A binder for this site on a bacterial RiboL-PSP-HEPN domain-containing protein has to cover a mostly helical surface where aromatic and aliphatic side chains lie among polar and charged ones. The chemical problem is to bury the nonpolar groups without crowding them or leaving their polar neighbours cut off from water and unpaired.

Target sequence: MDSSRIIYNGLVPFAVAMFEYFFSQAFQILIAYDKHALEKRETHKAKIDFTTALNVHRNKQSIESIIAESYTFQNLEQLNKAYKDWLNIDVRNILFKKKRIGQSIIFLENRISEIIQYRHGIVHHFAIDRSLTKEAYTHILDAISLAIEEFISYMENKYNIKIEKT

Starting minibinder, 70 residues: MKFKLKQAYALKKILRKTFEAADSSSKNKKVKGKNGKKYTFEELIKLARKAKKNYKNGEELDEDILEFLN

Predicted complex (target, then binder):
Amino acid sequence: MDSSRIIYNGLVPFAVAMFEYFFSQAFQILIAYDKHALEKRETHKAKIDFTTALNVHRNKQSIESIIAESYTFQNLEQLNKAYKDWLNIDVRNILFKKKRIGQSIIFLENRISEIIQYRHGIVHHFAIDRSLTKEAYTHILDAISLAIEEFISYMENKYNIKIEKT
Amino acid sequence: MKFKLKQAYALKKILRKTFEAADSSSKNKKVKGKNGKKYTFEELIKLARKAKKNYKNGEELDEDILEFLN
């Protein structure tokens, strides 16, 4: 049994974290900028505890992060709901495109959904995939990178902006 | 508007290098970062955990991550 394949299983959660935190961070930035989101916050009803209110008052936490906390970015459906609710953006539709990864052509949206489910199996059910190869892990990273880049391109076009990657 | 995603790209760069270290034929083999400094698999995993924490919490990147990126 190749011990490096077990190691690749341990790297999958980090790769998926890159995806979910990108979309969580991008969401928070966009709802502070987008006209629809700025209008929606004026009538938004939220209950926050006093400690959270102090953090906002002291500039240690943003309103955008509080809004983001009412969603989860750990699954594509809830992520898409956050974006539709506040930005009228359908992320799943943006990712519904064919992409070449290795020798295969895949629908990116389907592949991302599979990758997130695969991570849940590793983390929550200890479903270690002893057949996970170096190539398969590389393809997971590539799919996530392509999804991030696809959404960046969408944002640049929608908001007529240039996005700084580093 | 500048839209900065430095935490996400930091984690991506660390993961690419961690993968190179994991693919090494020797556990003691270090992989060279862009800063010219060499890193082991375990050092890179520590950086990935820090970047994940910084990213999850919306924090500024820790100094050793900034060093890795330069």
């Amino acid at each position: 049994m190749d011990s490096s394949r077990i190691i690749y299983n341990g790297l999958v959660p980090f790769a998926v974290a890159m995806f979910e935190y990108f979309f969580s961070q991008a969401f928070q930035i966009l709802i502070a900028y987008d006209k629809h989101a700025l209008e929606k916050r004026e009538t938004h009803k939220a209950k926050i505890d006093f400690t959270t209110a102090l953090n906002v008052h002291r500039n240690k936490q943003s309103i955008e992060s509080i809004i983001a906390e009412s969603y989860t970015f750990q699954n594509l459906e809830q992520l898409n709901k956050a974006y539709k609710d506040w930005l009228n953006i359908d992320v799943r539709n943006i990712l519904f495109k064919k992409k070449r990864i290795g020798q295969s052509i895949i629908f990116l949206e389907n592949r991302i959904s599979e990758i997130i489910q695969y991570r849940h199996g590793i983390v929550h059910h200890f479903a270690i995939d002893r057949s996970l190869t170096k190539e398969a892990y590389t393809h997971i990273l590539d799919a996530i990178s392509l999804a991030i880049e696809e959404f960046i391109s969408y944002m640049e076009n929608k908001y007529n902006i240039k996005i700084e990657k580093t | 508007m500048k839209f900065k995603l430095k935490q996400a790209y930091a984690l991506k760069k660390i993961l690419r290098k961690t993968f190179e270290a994991a693919d090494s034929s020797s556990k003691n083999k270090k992989v060279k970062g862009k800063n010219g400094k060499k890193y082991t698999f375990e050092e890179l995993i520590k950086l990935a955990r820090k970047a994940k924490k910084n990213y999850k919490n919306g924090e500024e990147l820790d100094e050793d991550i900034l060093e890795f990126l330069n």

All structures, and every gain or loss in binding, are computational predictions that no experiment has checked. Each step mutates the binder and is compared with the incumbent, the best design up to that point.

Step 1 makes two mutations in helix 2, A to I at position 48 and R to F at position 49, and the variant ties with the start in silico. The start cannot be placed reliably on the target. In the variant, both new side chains rest against target F14, but this nonpolar contact brings no clear advantage, and the start remains the incumbent.

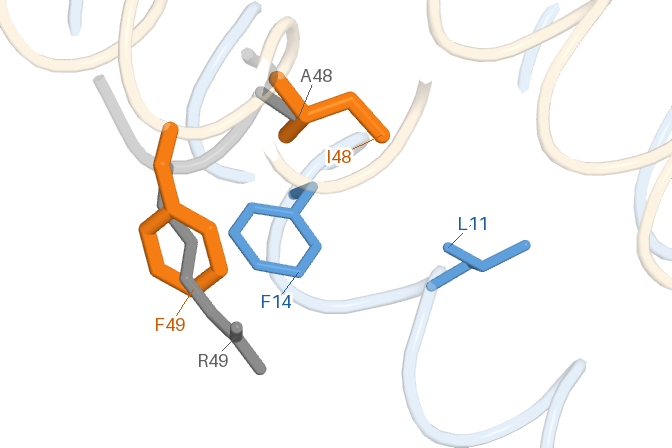
A to I at position 48 and R to F at position 49, with old side chains in gray, new ones in orange, and target L11 and F14 in blue. Here and below, any dashes link polar atoms that lie close in one sampled model; the text counts only contacts that most of the models share.

Step 2 combines L to K at position 11 with K to L at position 56, and it underperforms in silico. Helix 1 gains a charge while helix 2 loses one. Neither design has a dependable binding geometry, so contacts cannot explain the decline. Both mutations are dropped.

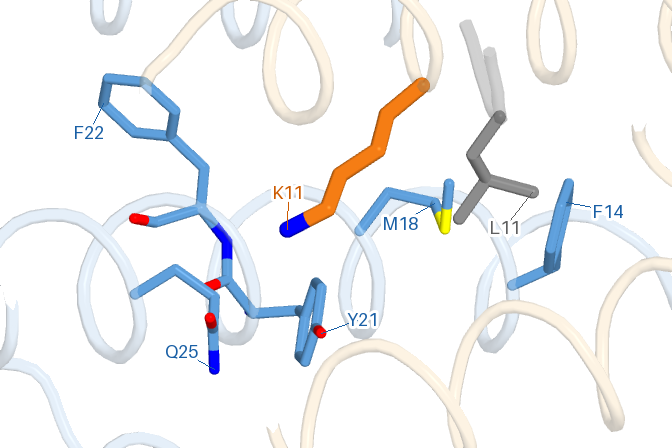
L to K at position 11, shown with target F14, M18, Y21, F22 and Q25.

Step 3, F to A at position 41, leaves predicted performance about level. Removing this ring from helix 2 leaves the binder's placement as uncertain as before, and the start stays in place.

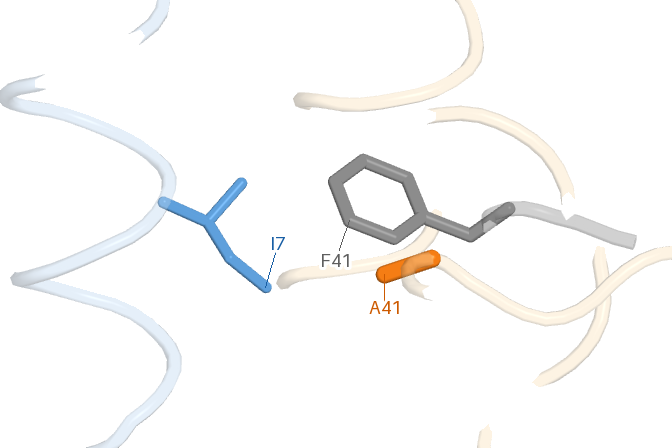
F to A at position 41, shown with target I7.

Step 4 changes K to P at position 4 and outperforms the start by a wide margin in silico. The binder now has a defined position, with P4, in the loop before helix 1, lying against target F22 and Q25. Proline replaces a flexible, charged chain with a compact ring that restricts the backbone, which may both settle the loop and suit the aromatic surface. This variant becomes the incumbent.

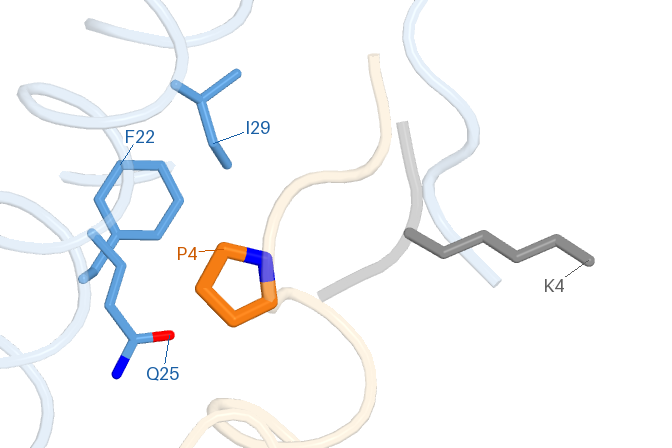
K to P at position 4, with the old binder overlaid on the new pose beside target F22, Q25 and I29.

Step 5 brings K to R at position 12, F to L at position 19, K to S at position 27 and K to Y at position 52. The set badly underperforms in silico. Binder R12 keeps the hydrogen bond to target S145 but loses lysine's salt bridge to D142 and its packing on L141. Binder L19 no longer reaches target L11 or T133, while Y52 adds target A17, and position 27 has no lasting contact either way. The losses along helix 1 are a plausible cause, though no one mutation can be blamed.

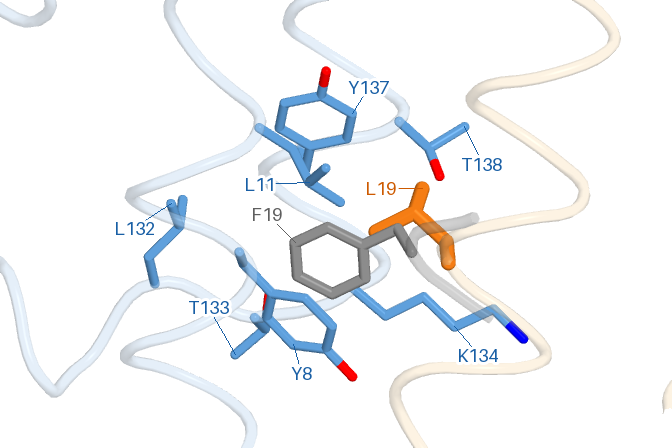
F to L at position 19, among target residues including Y8, L11, T133, K134 and Y137.

Step 6, F to I at position 3, falls far below the incumbent in silico. In the binder's opening loop, F3 fills a nonpolar patch formed by target F22, A26, I29, L30, M155 and I163. Isoleucine gives up A26 and L30, and although binder M1 takes over L30, binder P4 leaves target F22. Branching next to the backbone may make isoleucine an awkward shape here.

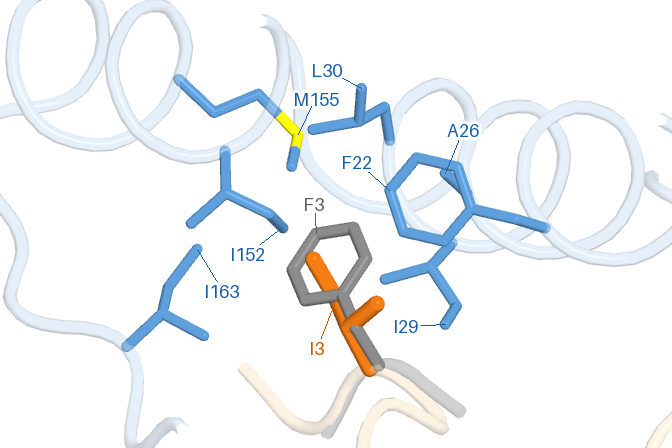
F to I at position 3, with target residues including F22, A26, I29, L30 and I163.

Step 7 pairs F to L at position 3 with F to A at position 19, and the pair outperforms the incumbent in silico. Binder L3 holds target F22, A26, I29 and I163, trading L30 and M155 for I152. On helix 1, A19 covers less surface than the ring but retains target Y8 and Y137 and adds a backbone hydrogen bond to Y8. Nearby, binder A22 meets target I7 and binder D23 forms a salt bridge with target K134, suggesting that the helix can settle closer. The two effects cannot be separated, and both mutations are carried forward.

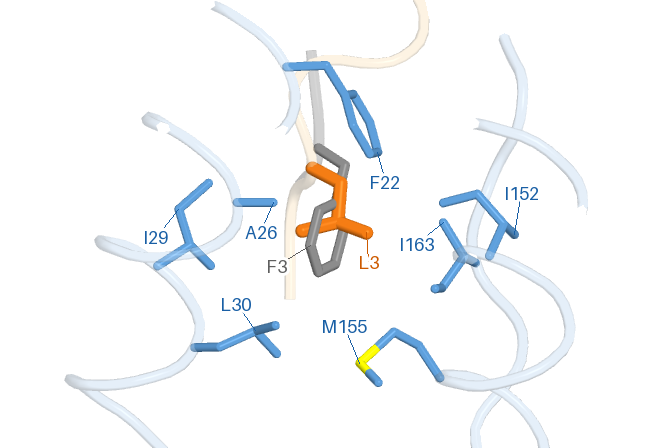
F to L at position 3, with target residues including F22, A26, I29, I152 and I163.

Step 8 changes A to F at position 8, with little computed difference. The helix 1 alanine only grazes target M18 and I148, whereas phenylalanine lies against both and against S145. Binder L3 meanwhile loses target I29, and binder Y55 its packing on target Q25, which may offset the added burial. The incumbent is unchanged.

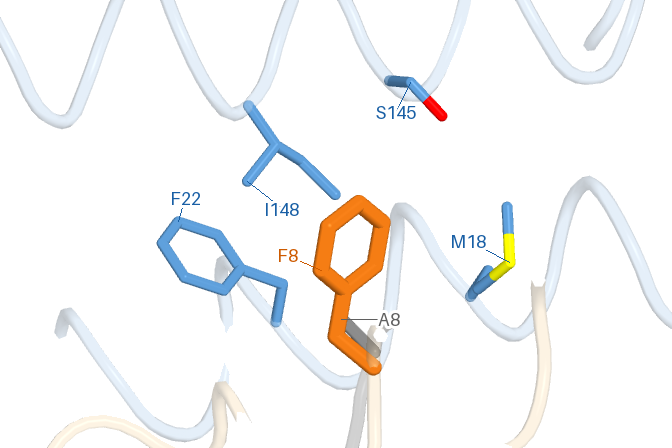
A to F at position 8, shown with target M18, F22, S145 and I148.

In step 9, L to S at position 11 sharply underperforms in silico. Either side chain touches target M18 from helix 1, but a small hydroxyl-bearing residue is probably a poor cover for methionine. Other contacts loosen too: binder L3 leaves target F22, and target Y8 loses both its hydrogen bond with the binder's A19 backbone and its contact with A22. Leucine stays.

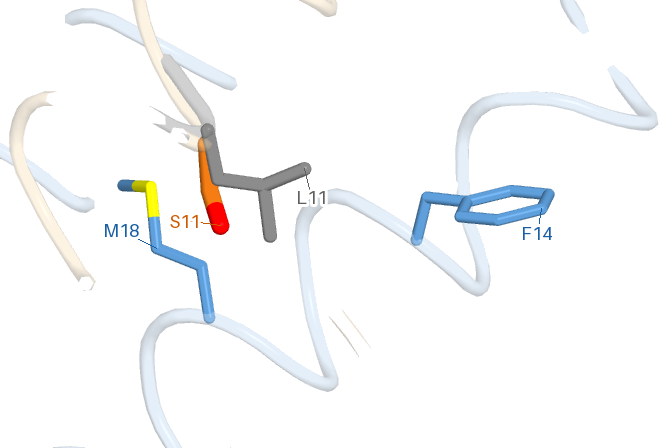
L to S at position 11, shown with target F14 and M18.

Step 10 introduces K to Y at position 56, and the predicted result is much worse. The helix 2 tyrosine still lies against target Y21 and adds a backbone hydrogen bond to it. However, binder K52 loses Y21, and backbone hydrogen bonds from binder Y55 to target Q25 and binder D23 to target Y8 disappear. Accommodating the ring seems to disturb more than it adds in this setting.

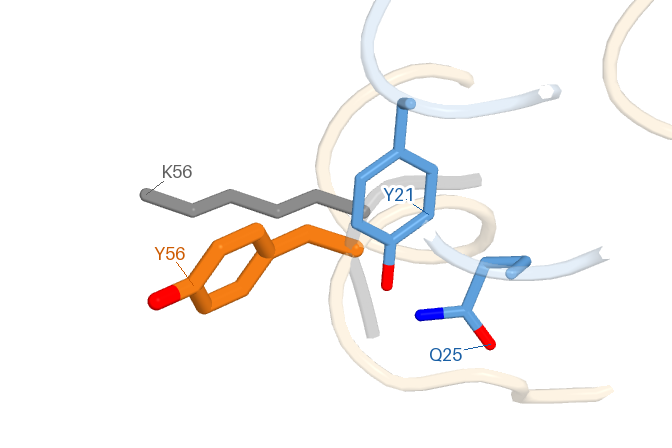
K to Y at position 56, shown with target Y21 and Q25.

Step 11 joins L to K at position 3 with K to M at position 12 and underperforms in silico. Binder K3 makes no lasting contact with the nonpolar patch, consistent with the cost of burying a charge, and binder M1 shifts from target Y33 and I161 onto F22, A26 and I152. Binder M12 packs against target M18, L141 and S145 but cannot supply lysine's salt bridge to D142 or hydrogen bond to S145. Either mutation could be responsible.

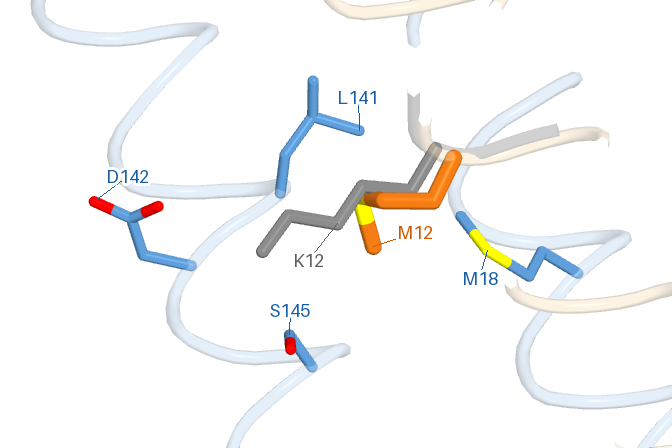
K to M at position 12, shown with target M18, L141, D142 and S145.

Step 12, A to L at position 22 with D to F at position 23, heavily underperforms in silico. In the incumbent, A22 sits against target I7 and Y8, and D23 pairs with target K134. The variant has no reliable placement, so its contacts are unknown. Two bulky side chains may crowd this end of helix 1, and phenylalanine cannot replace the salt bridge.

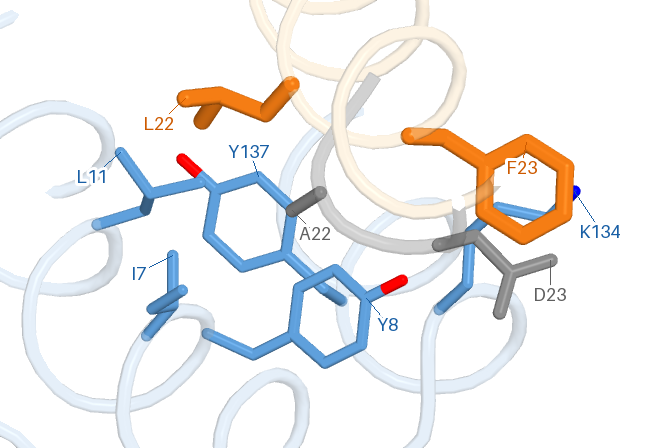
A to L at position 22 and D to F at position 23, overlaid on the earlier design's pose with target I7, Y8, L11, K134 and Y137.

Step 13 makes four mutations: L to N at position 5, L to Q at position 15, F to Y at position 41 and K to R at position 56. The variant trails far behind in silico. Binder N5 loses target F22 while hydrogen bonding to the E164 backbone, and binder Q15 stays on target F14 and L141 while bonding to Y137. Positions 41 and 56 keep their packing partners, and binder R56 gains a backbone hydrogen bond to target Q25 as binder Y55 loses hold of it. The new hydrogen bonds may not repay the cost of putting amides against nonpolar surface.

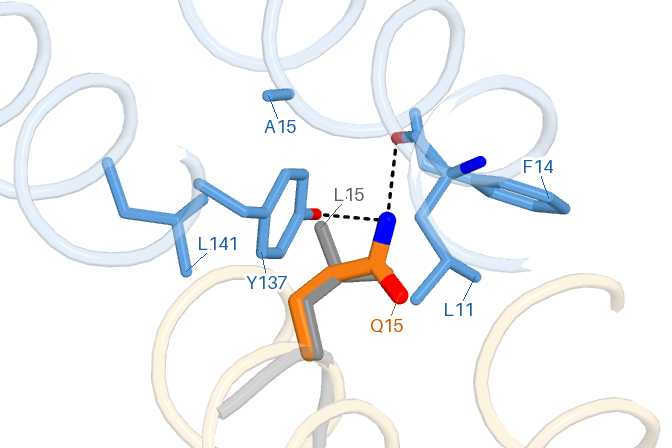
L to Q at position 15, shown with target L11, F14, A15, Y137 and L141.

Step 14 combines L to K at position 3, R to K at position 16, T to L at position 18 and K to R at position 56, and it underperforms in silico. Binder K3 again vacates the nonpolar patch, with M1 moving in. Binder K16 only brushes target D142, where arginine forms a salt bridge, while positions 18 and 56 keep target L11 and Y21 respectively. The repeated pattern casts suspicion on lysine at position 3, although it is not tested alone.

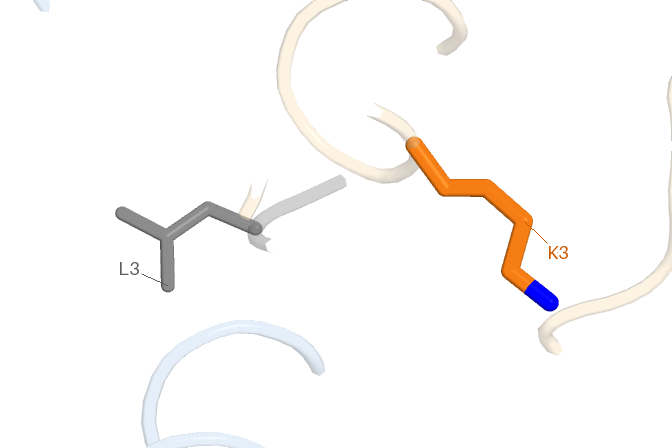
L to K at position 3, with the old binder overlaid on the new pose and no target residue near enough to draw.

With step 15, L to I at position 15, computed performance drops. Isoleucine keeps target F14 and L141 and adds A15, yet binder A19, A22 and D23 each lose an interaction with target Y8. The two side chains are isomers, so shape is the likely issue: the earlier branch may nudge the following turns of helix 1 out of position.

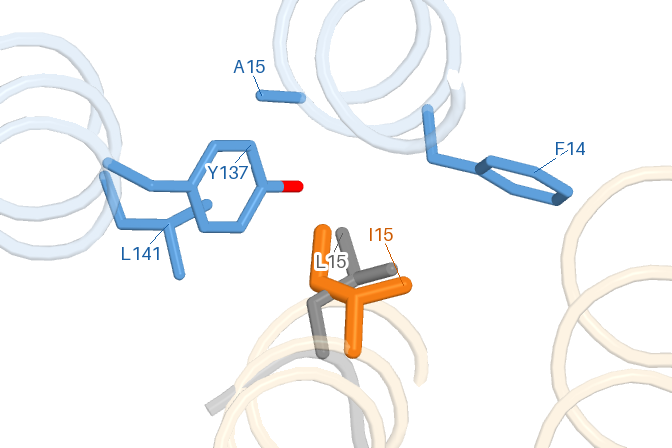
L to I at position 15, shown with target F14, A15, Y137 and L141.

Step 16 changes L to Y at position 3, K to T at position 12, Y to M at position 55 and K to Y at position 56, and it roughly matches the incumbent in silico. Binder Y3 disengages as M1 moves onto target A26 and I163. Binder T12 keeps only target M18, and M55 lacks tyrosine's hydrogen bonds to the target backbone at M18 and F22. Unlike in step 10, positions 55 and 56 both make backbone hydrogen bonds to target Q25. Still, the contacts do not explain why so many losses are tolerated. Nothing is carried forward.

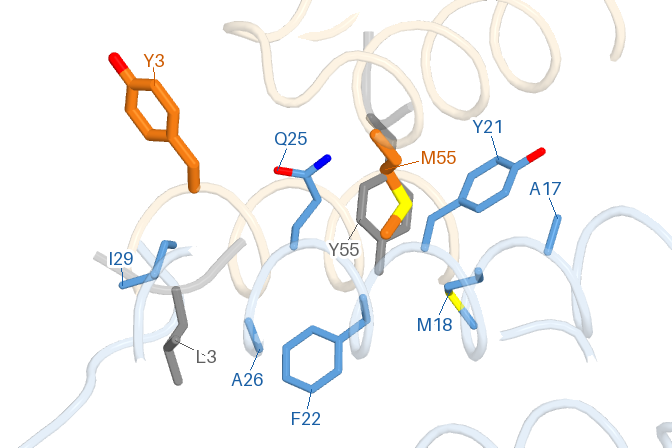
Y to M at position 55 and L to Y at position 3, with target residues including M18, Y21, F22, Q25 and I29.

Step 17 alters helix 1 with A to F at position 8, R to E at position 16, A to V at position 19 and D to S at position 23. Together they outperform the incumbent in silico. Binder F8 covers target M18, I144, S145 and I148, and V19 reaches target K134 as well as Y8 and Y137. Two salt bridges go: binder E16 puts a like charge beside target D142, and S23 only skims target K134. Added nonpolar burial may outweigh these costs, but F8 alone is neutral in step 8, so credit belongs to the set. All four are kept.

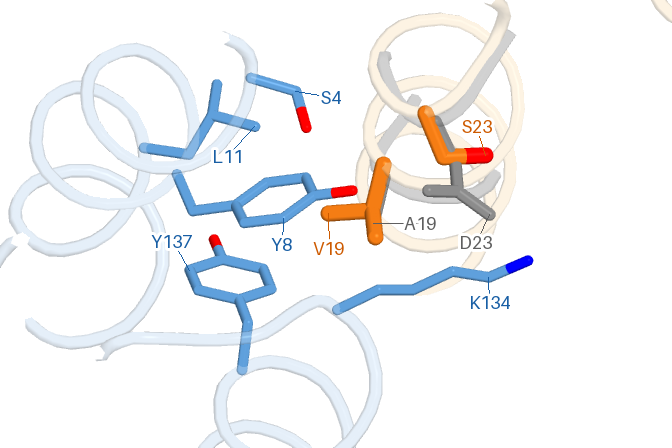
A to V at position 19 and D to S at position 23, shown with target S4, Y8, L11, K134 and Y137.

Step 18, S to I at position 23, underperforms the new incumbent in silico. Serine lightly touches target S4, Y8 and K134, while isoleucine packs against the latter two. The added contact does not explain the decline, though a polar residue may be better suited to sitting beside a charged lysine.

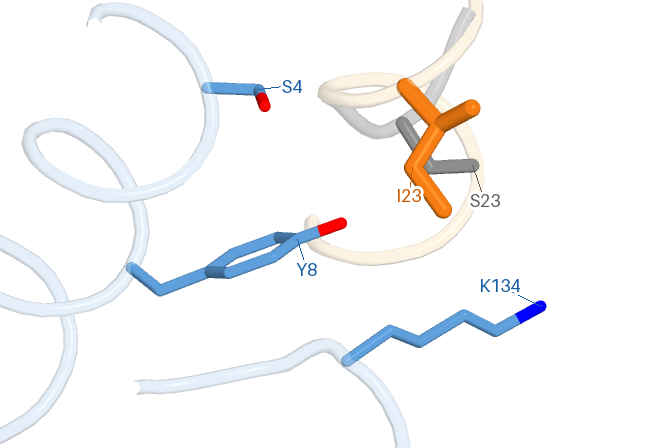
S to I at position 23, shown with target S4, Y8 and K134.

Step 19 introduces F to Q at position 8, L to Y at position 11, L to V at position 15 and A to T at position 48, and it greatly underperforms in silico. The incumbent's residues cover target M18 from positions 8 and 11, and target F14 from positions 15 and 48. The variant cannot be placed with confidence. Making three of these residues more polar while shortening the other plausibly undermines the nonpolar centre of the interface.

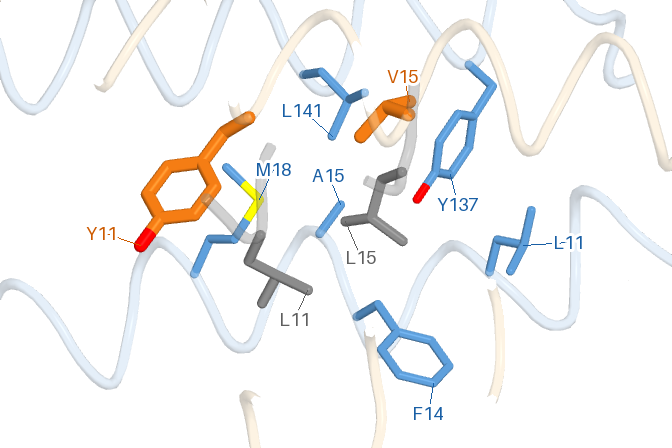
L to V at position 15 and L to Y at position 11, overlaid on the earlier design's pose with target residues including F14, M18 and L141.

The best design overall comes from step 17. It carries L3, P4, F8, E16, V19 and S23 in place of the starting residues, has a confidently modelled interface, and far outperforms the start in silico.

Final sequence: MKLPLKQFYALKKILEKTVEAASSSSKNKKVKGKNGKKYTFEELIKLARKAKKNYKNGEELDEDILEFLN

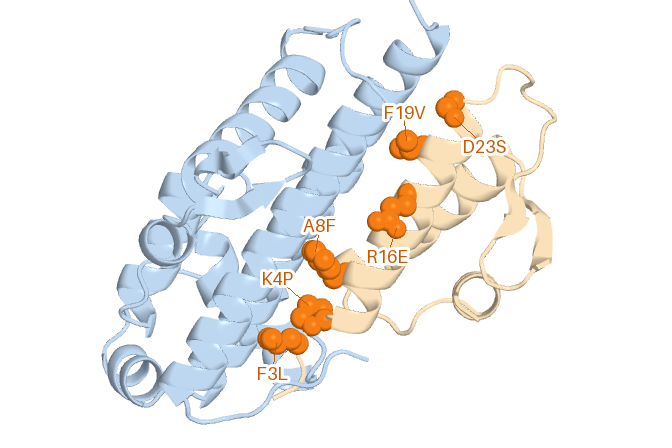
The whole final complex, with the target in pale blue, the binder in pale orange and side chains that differ from the start as orange spheres.

The predictions favor a binder with well-fitted nonpolar side chains along its opening loop and helix 1. Binder L3, P4 and L5 gather around target F22, with proline at position 4 the clearest single gain. Binder F8 and L11 cover target M18, L15 spans target F14 and L141, and small residues at positions 19 and 22 suit the region around target I7, Y8 and Y137. Helix 2 completes the surface, with A48, R49 and K52 on target F14 and Y55 and K56 on target Y21. The favored design also pairs binder K12 with target D142 and S145 and bonds Y55 to the target backbone, though one variant holds level without either residue.

The predictions generally disfavor isoleucine at positions 3 and 15, lysine at position 3, polar replacements for the leucines at positions 5, 11 and 15, bulky nonpolar residues at positions 22 and 23, and tyrosine as a lone mutation at position 56. Some of these preferences rest only on combined mutations. Across the site, the modelled advantage goes to side chains that fit together, and extra contact at one position is no assurance of a better design.